User: What surface of the target does this antibody Fv cover? The target is BH1707 from Halalkalibacterium.

Target sequence: MNREDLEQLEKLTSQLRKQNNEAYHHYIHTVRGDESYEPDFYGQVKPFADSVKEKSDEWKPLALRYVKQYEPDYVYPLQVENTVENLEIISVQSFFPKTGKKRFVEMIKSIDFILEQLEEQVRVTRKGKAH

Starting Fv: VH: EVQLVQSGAEVKKPGESLKISCKGSGYSFTNDWIGWVRQMPGKGLEWMGIILPVKDFIRYSPSFQGQVTISADKSITTAYLQWSSLKASDTAMYYCARFELDIWEFSLHWGQGTLVTVSS VL: DIVMTQTPLSSPVTLGQPASISCRSSQSLDDDDRAEDLYWLQQRPGQPPRLLIYEVSSRFSGVPDRFSGSGAGTDFTLKISRVEAEDVGVYYCMQDVYFRLTFGGGTKVEIK

A model of the two together, with the target as the first chain:
């Protein structure tokens, strides 16, 4: 992968990690904390979900190429694909009171683990050392 | 490490007003829930209310609705508990508590307490 | 509003022996969100409370593994496998469904 692709991969990974954290905090603080909360589909849900999907669609091919070329620790092609699927799920589910907490938090953790591992290893690769 | 530092002990007379504080210090500030807890002498813990400062959202326990005012100043990460007119029955220890919600670990941090004594 | 009922009110225990504390909620903690919003706190004499257990059974960082939580629905238990002198204090269960928080009445653990 060239320098520009690695730079974009790190940027997207960091942005998706922030969005995953935003989804977690929105669910825990706002949705679970207010029994009168009602999701605003067109004002909140759709814009957030679309933003996550746009970034994850661009991220996926870059992440898969990186994993195949550099074979990073703890990150495999199946996990990249599962992360994209889970991001799509939580970007919507984070707005709904009926979302089960245990399952939702498990997906959030799974996503964060993969994104953290990839972010760190891409950063090391970018600093001038291909491994 | 997050620390909650409460204002000092208070000795008051019935009918006086009072505002006590709980200031967050240490590492990063977050949009966490901050609550107030009463413990009367020799008694258990009672939730008084909780605030999410980012949304200016406040929820009072039914027993304390209309009895106290909870507020916060986000710019200095400080929560407040306030009485307009104290009673002798307000004599208690008052704790603030902060729910710190991390993806990997839940935390609940407590202030050191503020002893309020109301006597004629 | 969910009422939390703890038993026993007092638990005198021989040093090194187990202690068991029960907490019962007036309604199921599972029904709304499929997760237990149940916590255990410890208050040593003259100190503020501290978190021991969150989400029914997850030990907070730095809490010894002799503390364990379990339960579901309306019935929850805190166990201390071998009571030590430092474990003296009052233990509270707490729930936070919709941040309408309530405490149990407390259980005093003491060495006999």
């Amino acid at each position: 992968m060239n320098r520009e692709d690695l730079e974009q991969l790190e940027k997207l990974t960091s942005q998706l990690r922030k969005q995953n954290n935003e989804a977690y905090h929105h669910y825990i603080h706002t949705v679970r904390g207010d029994e009168s909360y009602e999701p605003d589909f067109y004002g909140q849900v759709k814009p957030f979900a679309d933003s996550v999907k746009e970034k994850s669609d661009e991220w996926k091919p870059l992440a898969l190429r990186y994993v195949k070329q550099y074979e990073p620790d703890y990150v495999y092609p199946l996990q990249v694909e599962n992360t994209v699927e889970n991001l799509e799920i939580i970007s919507v589910q984070s707005f709904f009171p009926k979302t089960g907490k245990k399952r939702f938090v498990e997906m959030i953790k799974s996503i964060d683990f993969i994104l953290e591992q990839l972010e760190e290893q891409v950063r090391v690769t970018r600093k001038g050392k291909a491994h | 490490e997050v620390q909650l530092v409460q204002s000092g002990a208070e000795v008051k007379k019935p009918g006086e007003s009072l505002k006590i504080s709980c200031k967050g210090s240490g590492y990063s500030f977050t949009n966490d829930w901050i609550g107030w807890v009463r413990q009367m002498p020799g008694k258990g813990l009672e939730w008084m209310g909780i605030i999410l400062p980012v949304k200016d959202f406040i929820r009072y326990s039914p027993s304390f609705q209309g009895q106290v005012t909870i507020s916060a100043d986000k710019s200095i990460t400080t929560a407040y508990l306030q009485w307009s007119s104290l009673k002798a029955s307000d004599t208690a220890m008052y704790y603030c508590a902060r729910f710190e919600l991390d993806i990997w670990e839940f935390s609940l941090h407590w202030g050191q307490g503020t002893l309020v004594t109301v006597s004629s | 509003d969910i009422v939390m009922t703890q038993t026993p009110l007092s638990s005198p225990v021989t040093l090194g022996q187990p202690a068991s504390i029960s907490c019962r909620s007036s309604q199921s903690l599972d029904d709304d969100d499929r997760a237990e919003d149940l916590y255990w706190l410890q208050q040593r004499p003259g100190q503020p409370p501290r978190l021991l257990i969150y989400e029914v059974s997850s030990r907070f960082s730095g809490v010894p593994d002799r503390f364990s939580g379990s339960g579901a629905g309306t019935d929850f238990t805190l166990k201390i496998s071998r009571v030590e002198a430092e474990d003296v204090g009052v233990y509270y269960c707490m729930q936070d469904v919709y941040f309408r928080l309530t405490f149990g009445g407390g259980t005093k653990v003491e060495i006999k």

Expert: It covers two helical stretches and their neighbouring loops, where hydrophobic side chains lie among charged ones. All structures and outcomes here are computed rather than measured. Binder residues carry HC or LC for heavy or light chain, unprefixed residues are the target's, and numbering is sequential along each chain. Each mutant is compared with the template, the best design so far.

User: What happens with LC R34H and LC Y98G?

Expert: The mutant ranks lower, with no reliable pose. LC Arg34 in CDR-L1 has no lasting contact, but LC Tyr98 in CDR-L3 rests against target Arg32, Asp34 and Glu35. Losing that ring plausibly costs packing, though neither mutation is tested alone.

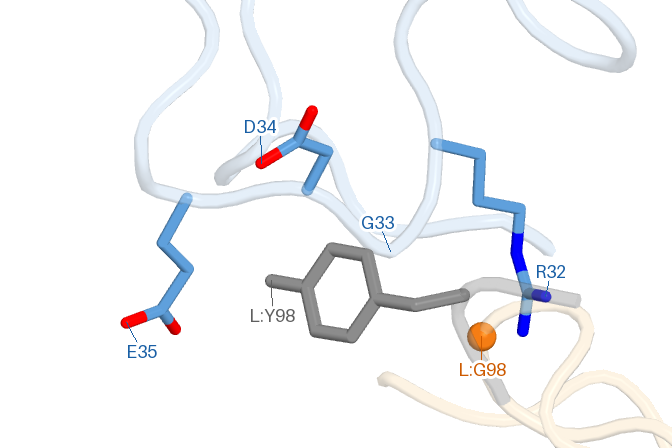
LC Y98G near target Arg32, Gly33, Asp34 and Glu35, with the old side chain gray, the new orange and target residues blue. In every panel, a dashed line is a polar contact in that particular model; the text follows the consensus of the predictions, so the two can differ.

User: And LC F99N?

Expert: Predicted affinity rises, and this becomes the template. In CDR-L3, LC Phe99 simply lies against target Gly33. Asparagine keeps that contact and hydrogen-bonds to the backbone of His29 and Gly33, suggesting that a small amide suits this exposed main chain. Elsewhere, HC Arg59 gains a salt bridge to Glu35, while LC Asp37 loses one to Arg32.

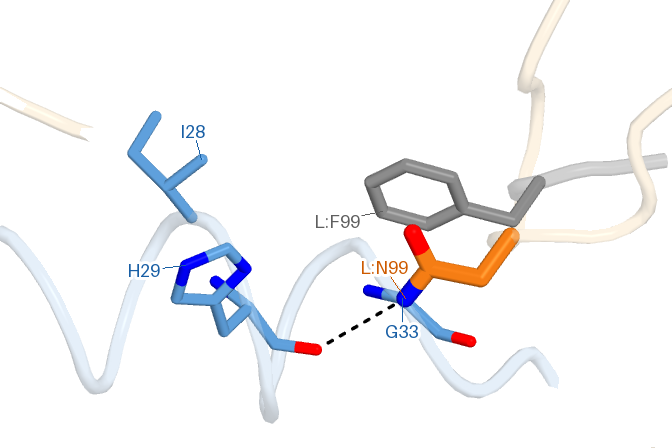
LC F99N beside target Ile28, His29 and Gly33.

User: What about HC F99Y with LC N99M?

Expert: The pair is expected to hurt. Methionine still touches target Gly33 but cannot make the amide's hydrogen bonds, a likely cost. HC position 99 in CDR-H3 has no persistent target contact with either ring, although an indirect effect remains possible.

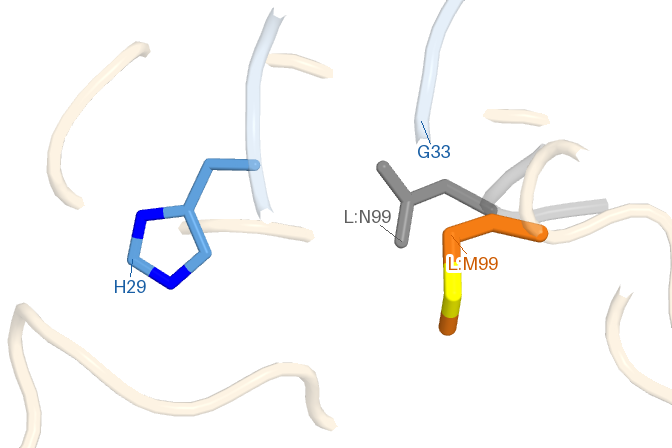
LC N99M beside target His29 and Gly33.

User: How does LC R100Y fare?

Expert: Predicted binding is reduced. LC Arg100 in CDR-L3 forms a salt bridge with target Glu35, whereas neutral tyrosine finds no stable partner. HC Arg59 also loses its bridge to Glu35, so this acidic spot appears to want positive charge.

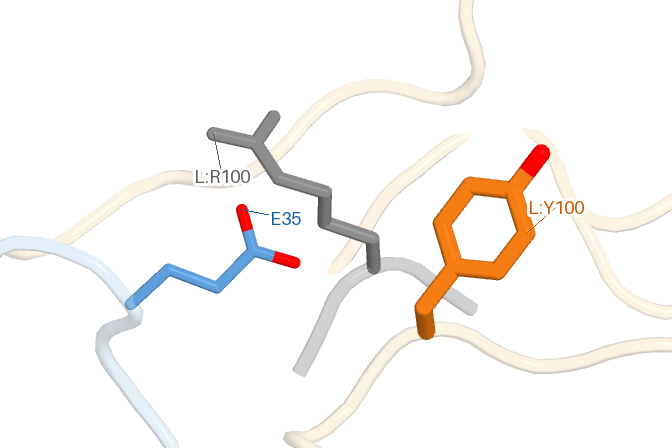
LC R100Y beside target Glu35.

User: And LC E36Q together with LC R100Y?

Expert: Predicted affinity falls sharply, and the mutant cannot be placed with confidence. In the template, LC Glu36 in CDR-L1 pairs with target Lys101, and LC Arg100 with Glu35. Both binder charges disappear. The drop exceeds that for LC R100Y alone, suggesting that glutamine adds to the damage in this setting.

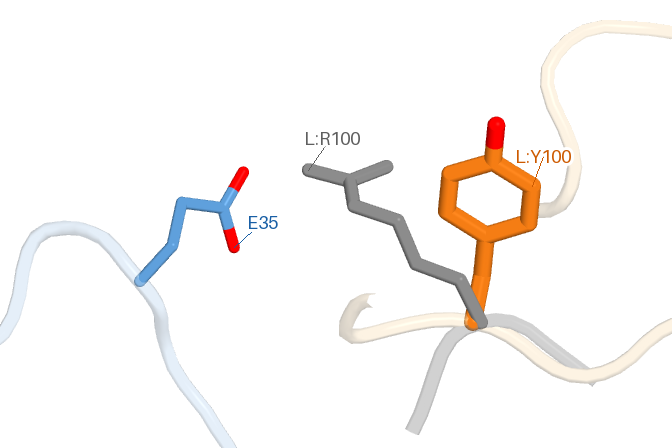
LC R100Y, overlaid on the template's pose, beside target Glu35.

User: What do HC K55N and LC N99H do?

Expert: This mutant ranks far lower, and its pose is uncertain. HC Lys55 in CDR-H2 only grazes target His26 and Thr30, while LC Asn99 bonds to the backbone of His29 and Gly33. The bulkier histidine may fit that backbone poorly, but the mutations' effects cannot be separated.

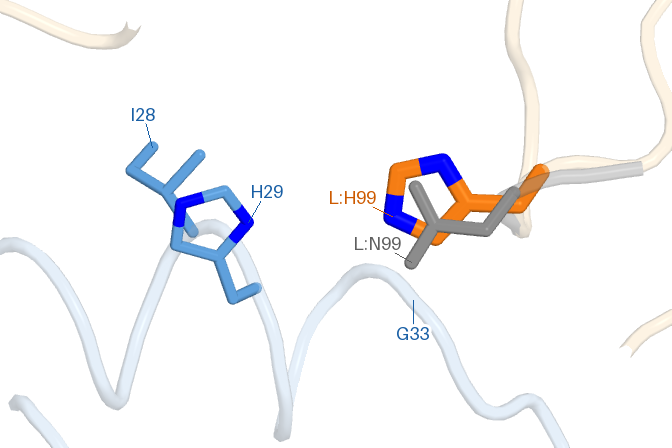
LC N99H beside target Ile28, His29 and Gly33.

User: How about HC F57R with HC F99Y?

Expert: Predicted binding is greatly reduced, leaving no dependable pose. HC Phe57 in CDR-H2 lies against target Asp34, while HC Phe99 makes no lasting contact. Arginine might seem a natural partner for aspartate, but it sacrifices the ring's flat surface. The contacts do not explain so large a drop.

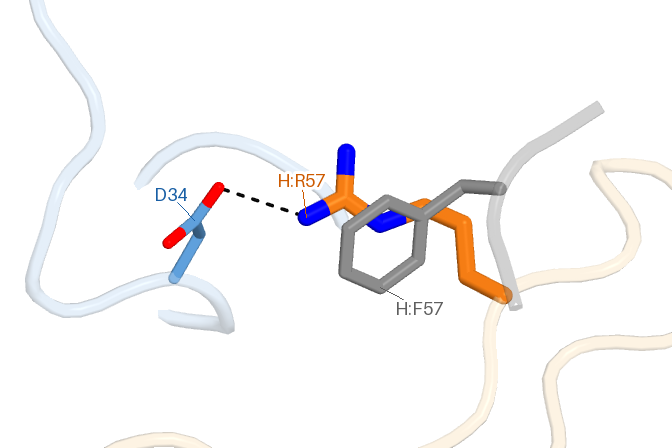
HC F57R beside target Asp34.

User: What of HC L101Y and LC Y98R?

Expert: Predicted affinity falls. HC Leu101 in CDR-H3 nestles against target Tyr24, His25, Ile28 and His29, with a backbone hydrogen bond to His25. Tyrosine retains only Ile28 and His29. Meanwhile, LC Arg98 gives up the old ring's packing along Arg32 to Glu35. Either loss could matter.

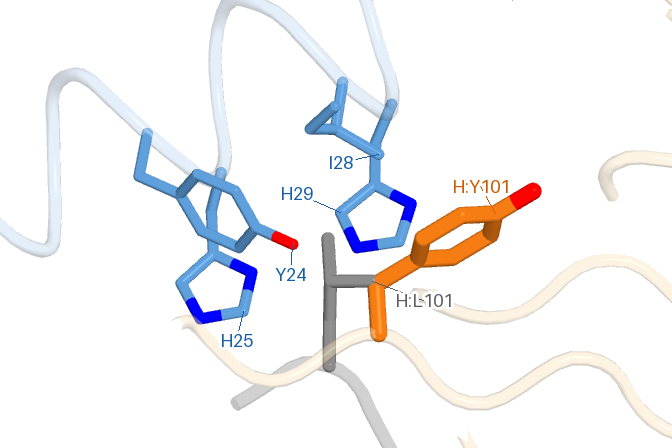
HC L101Y beside target Tyr24, His25, Ile28 and His29.

User: And HC W104Y?

Expert: It is expected to hurt badly. HC Trp104 in CDR-H3 presses against target Lys109 and Phe113 and hydrogen-bonds to Asp112. Tyrosine still meets Lys109 and bonds to Asp112, but no longer reaches Phe113. The larger indole probably supplies hydrophobic coverage that a phenol cannot.

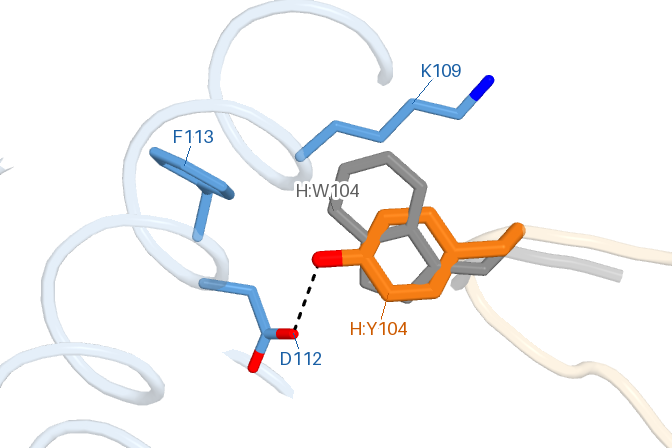
HC W104Y beside target Lys109, Asp112 and Phe113.

User: What comes of HC W33G with HC K55Q?

Expert: Predicted binding is essentially unchanged, so the template stays. In CDR-H1, glycine loses HC Trp33's packing and hydrogen bond with target His29. HC Gln55, like the lysine, only skims the surface. HC Leu52 now settles against His29, which may compensate for the missing ring.

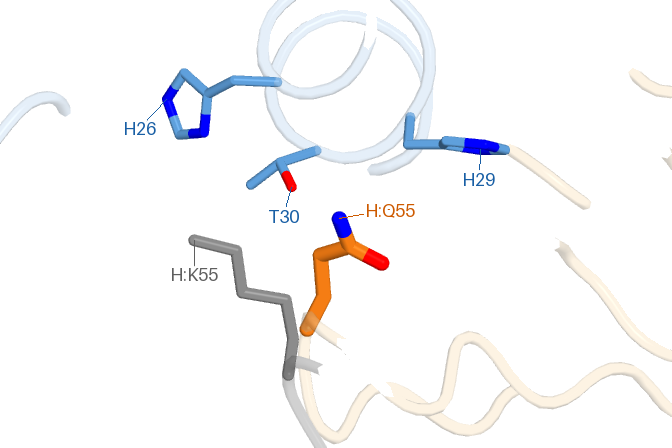
HC K55Q beside target His26, His29 and Thr30.

User: How do HC L52R and HC L101Y fare?

Expert: The mutant ranks higher, and both mutations enter the template. In CDR-H2, HC Leu52 only brushes target His29 and Thr30, whereas the longer arginine lies along His29 and hydrogen-bonds to Thr30. HC Tyr101 again keeps just Ile28 and His29. Salt bridges also form from LC Asp37 to Arg32 and from LC Glu55 to Lys101. The arginine's reach may contribute, but the gain belongs to the pair.

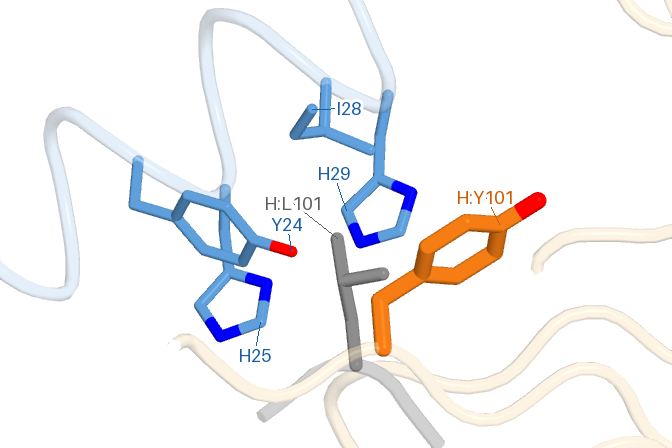
HC L101Y beside target Tyr24, His25, Ile28 and His29.

User: And HC R52M with HC Y101P?

Expert: This combination ranks lower. Methionine stays against target His29 but lacks the hydrogen bond to Thr30. Proline still touches Ile28 and His29, though it may constrain CDR-H3. Either change could be responsible, and contacts gained elsewhere apparently do not compensate.

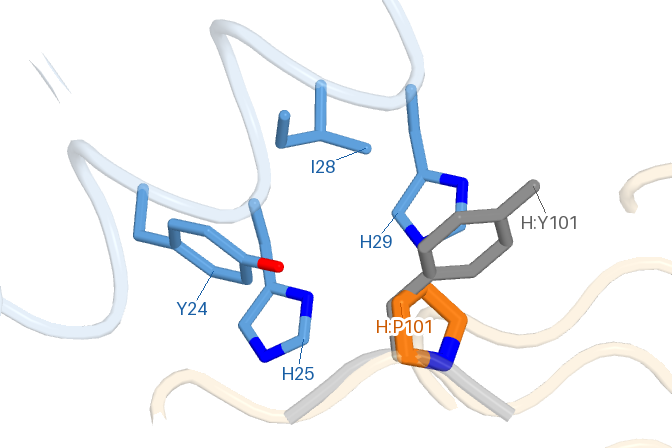
HC Y101P beside target Tyr24, His25, Ile28 and His29.

User: What about LC E36T and LC R100K?

Expert: Predicted binding is improved, and the template takes both. LC Glu36 has no stable contact in the outgoing template, whereas threonine hydrogen-bonds to target Arg32 and Lys101 and sits against Lys101 and Lys102. LC Lys100 preserves the salt bridge to Glu35, although HC Arg59 loses its own. A short polar side chain may fit this basic patch better, but neither mutation is isolated.

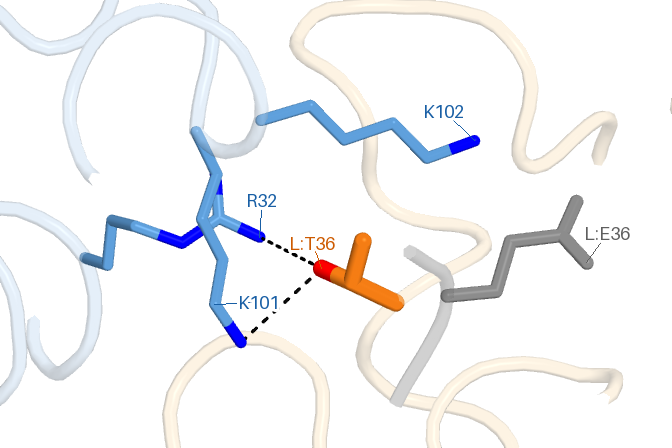
LC E36T beside target Arg32, Lys101 and Lys102.

User: And HC I103Y?

Expert: Predicted affinity falls. HC Ile103 in CDR-H3 tucks among target Asn21, Tyr24, Ile108, Lys109 and Asp112. Tyrosine keeps these neighbours and adds a hydrogen bond to Asp112, but HC Asp102 loses its backbone hydrogen bond to Tyr24. The larger ring may nudge the loop out of place.

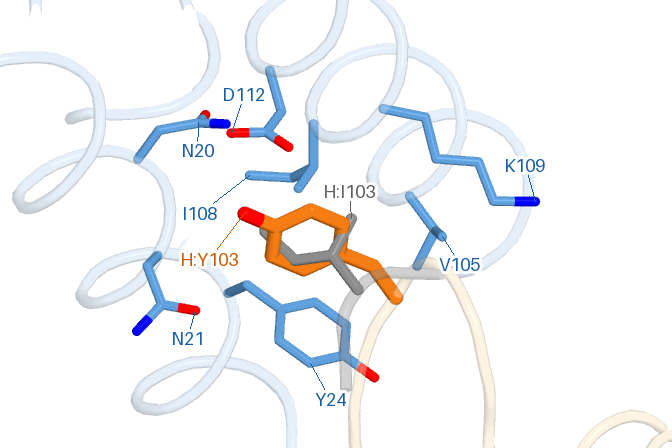
HC I103Y beside target Asn20, Asn21, Tyr24, Val105, Ile108, Lys109 and Asp112.

User: Which design is best overall, and what does this target want?

Expert: The best carries HC L52R, HC L101Y, LC E36T, LC F99N and LC R100K. It ranks far higher than the start, with a confidently predicted interface.

Final Fv: VH: EVQLVQSGAEVKKPGESLKISCKGSGYSFTNDWIGWVRQMPGKGLEWMGIIRPVKDFIRYSPSFQGQVTISADKSITTAYLQWSSLKASDTAMYYCARFEYDIWEFSLHWGQGTLVTVSS VL: DIVMTQTPLSSPVTLGQPASISCRSSQSLDDDDRATDLYWLQQRPGQPPRLLIYEVSSRFSGVPDRFSGSGAGTDFTLKISRVEAEDVGVYYCMQDVYNKLTFGGGTKVEIK

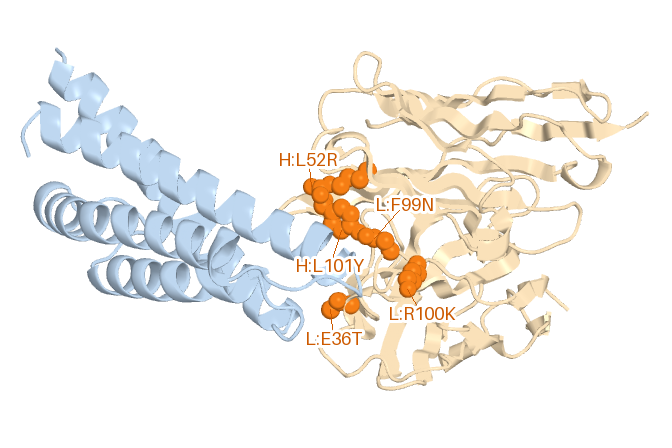
The whole final complex, with the target pale blue, the binder pale orange and side chains that differ from the start as orange spheres.

On the helices, the predictions favor a compact hydrophobic residue at HC 103 and tryptophan at HC 104, reaching target Phe113. They favor HC Arg52 and HC Tyr101 together around His29, while HC Trp33 appears dispensable in the one pairing tried.

Around the loops, they favor a small amide at LC 99 for the Gly33 backbone and a positive charge at LC 100 for Glu35. Paired mutations more tentatively support threonine at LC 36, facing Arg32 and Lys101, and aromatic rings at LC 98 and HC 57.

They disfavor tyrosine at HC 103, HC 104 or LC 100, and bulky side chains at LC 99. An added hydrogen bond is not expected to help if it disturbs the surrounding fit.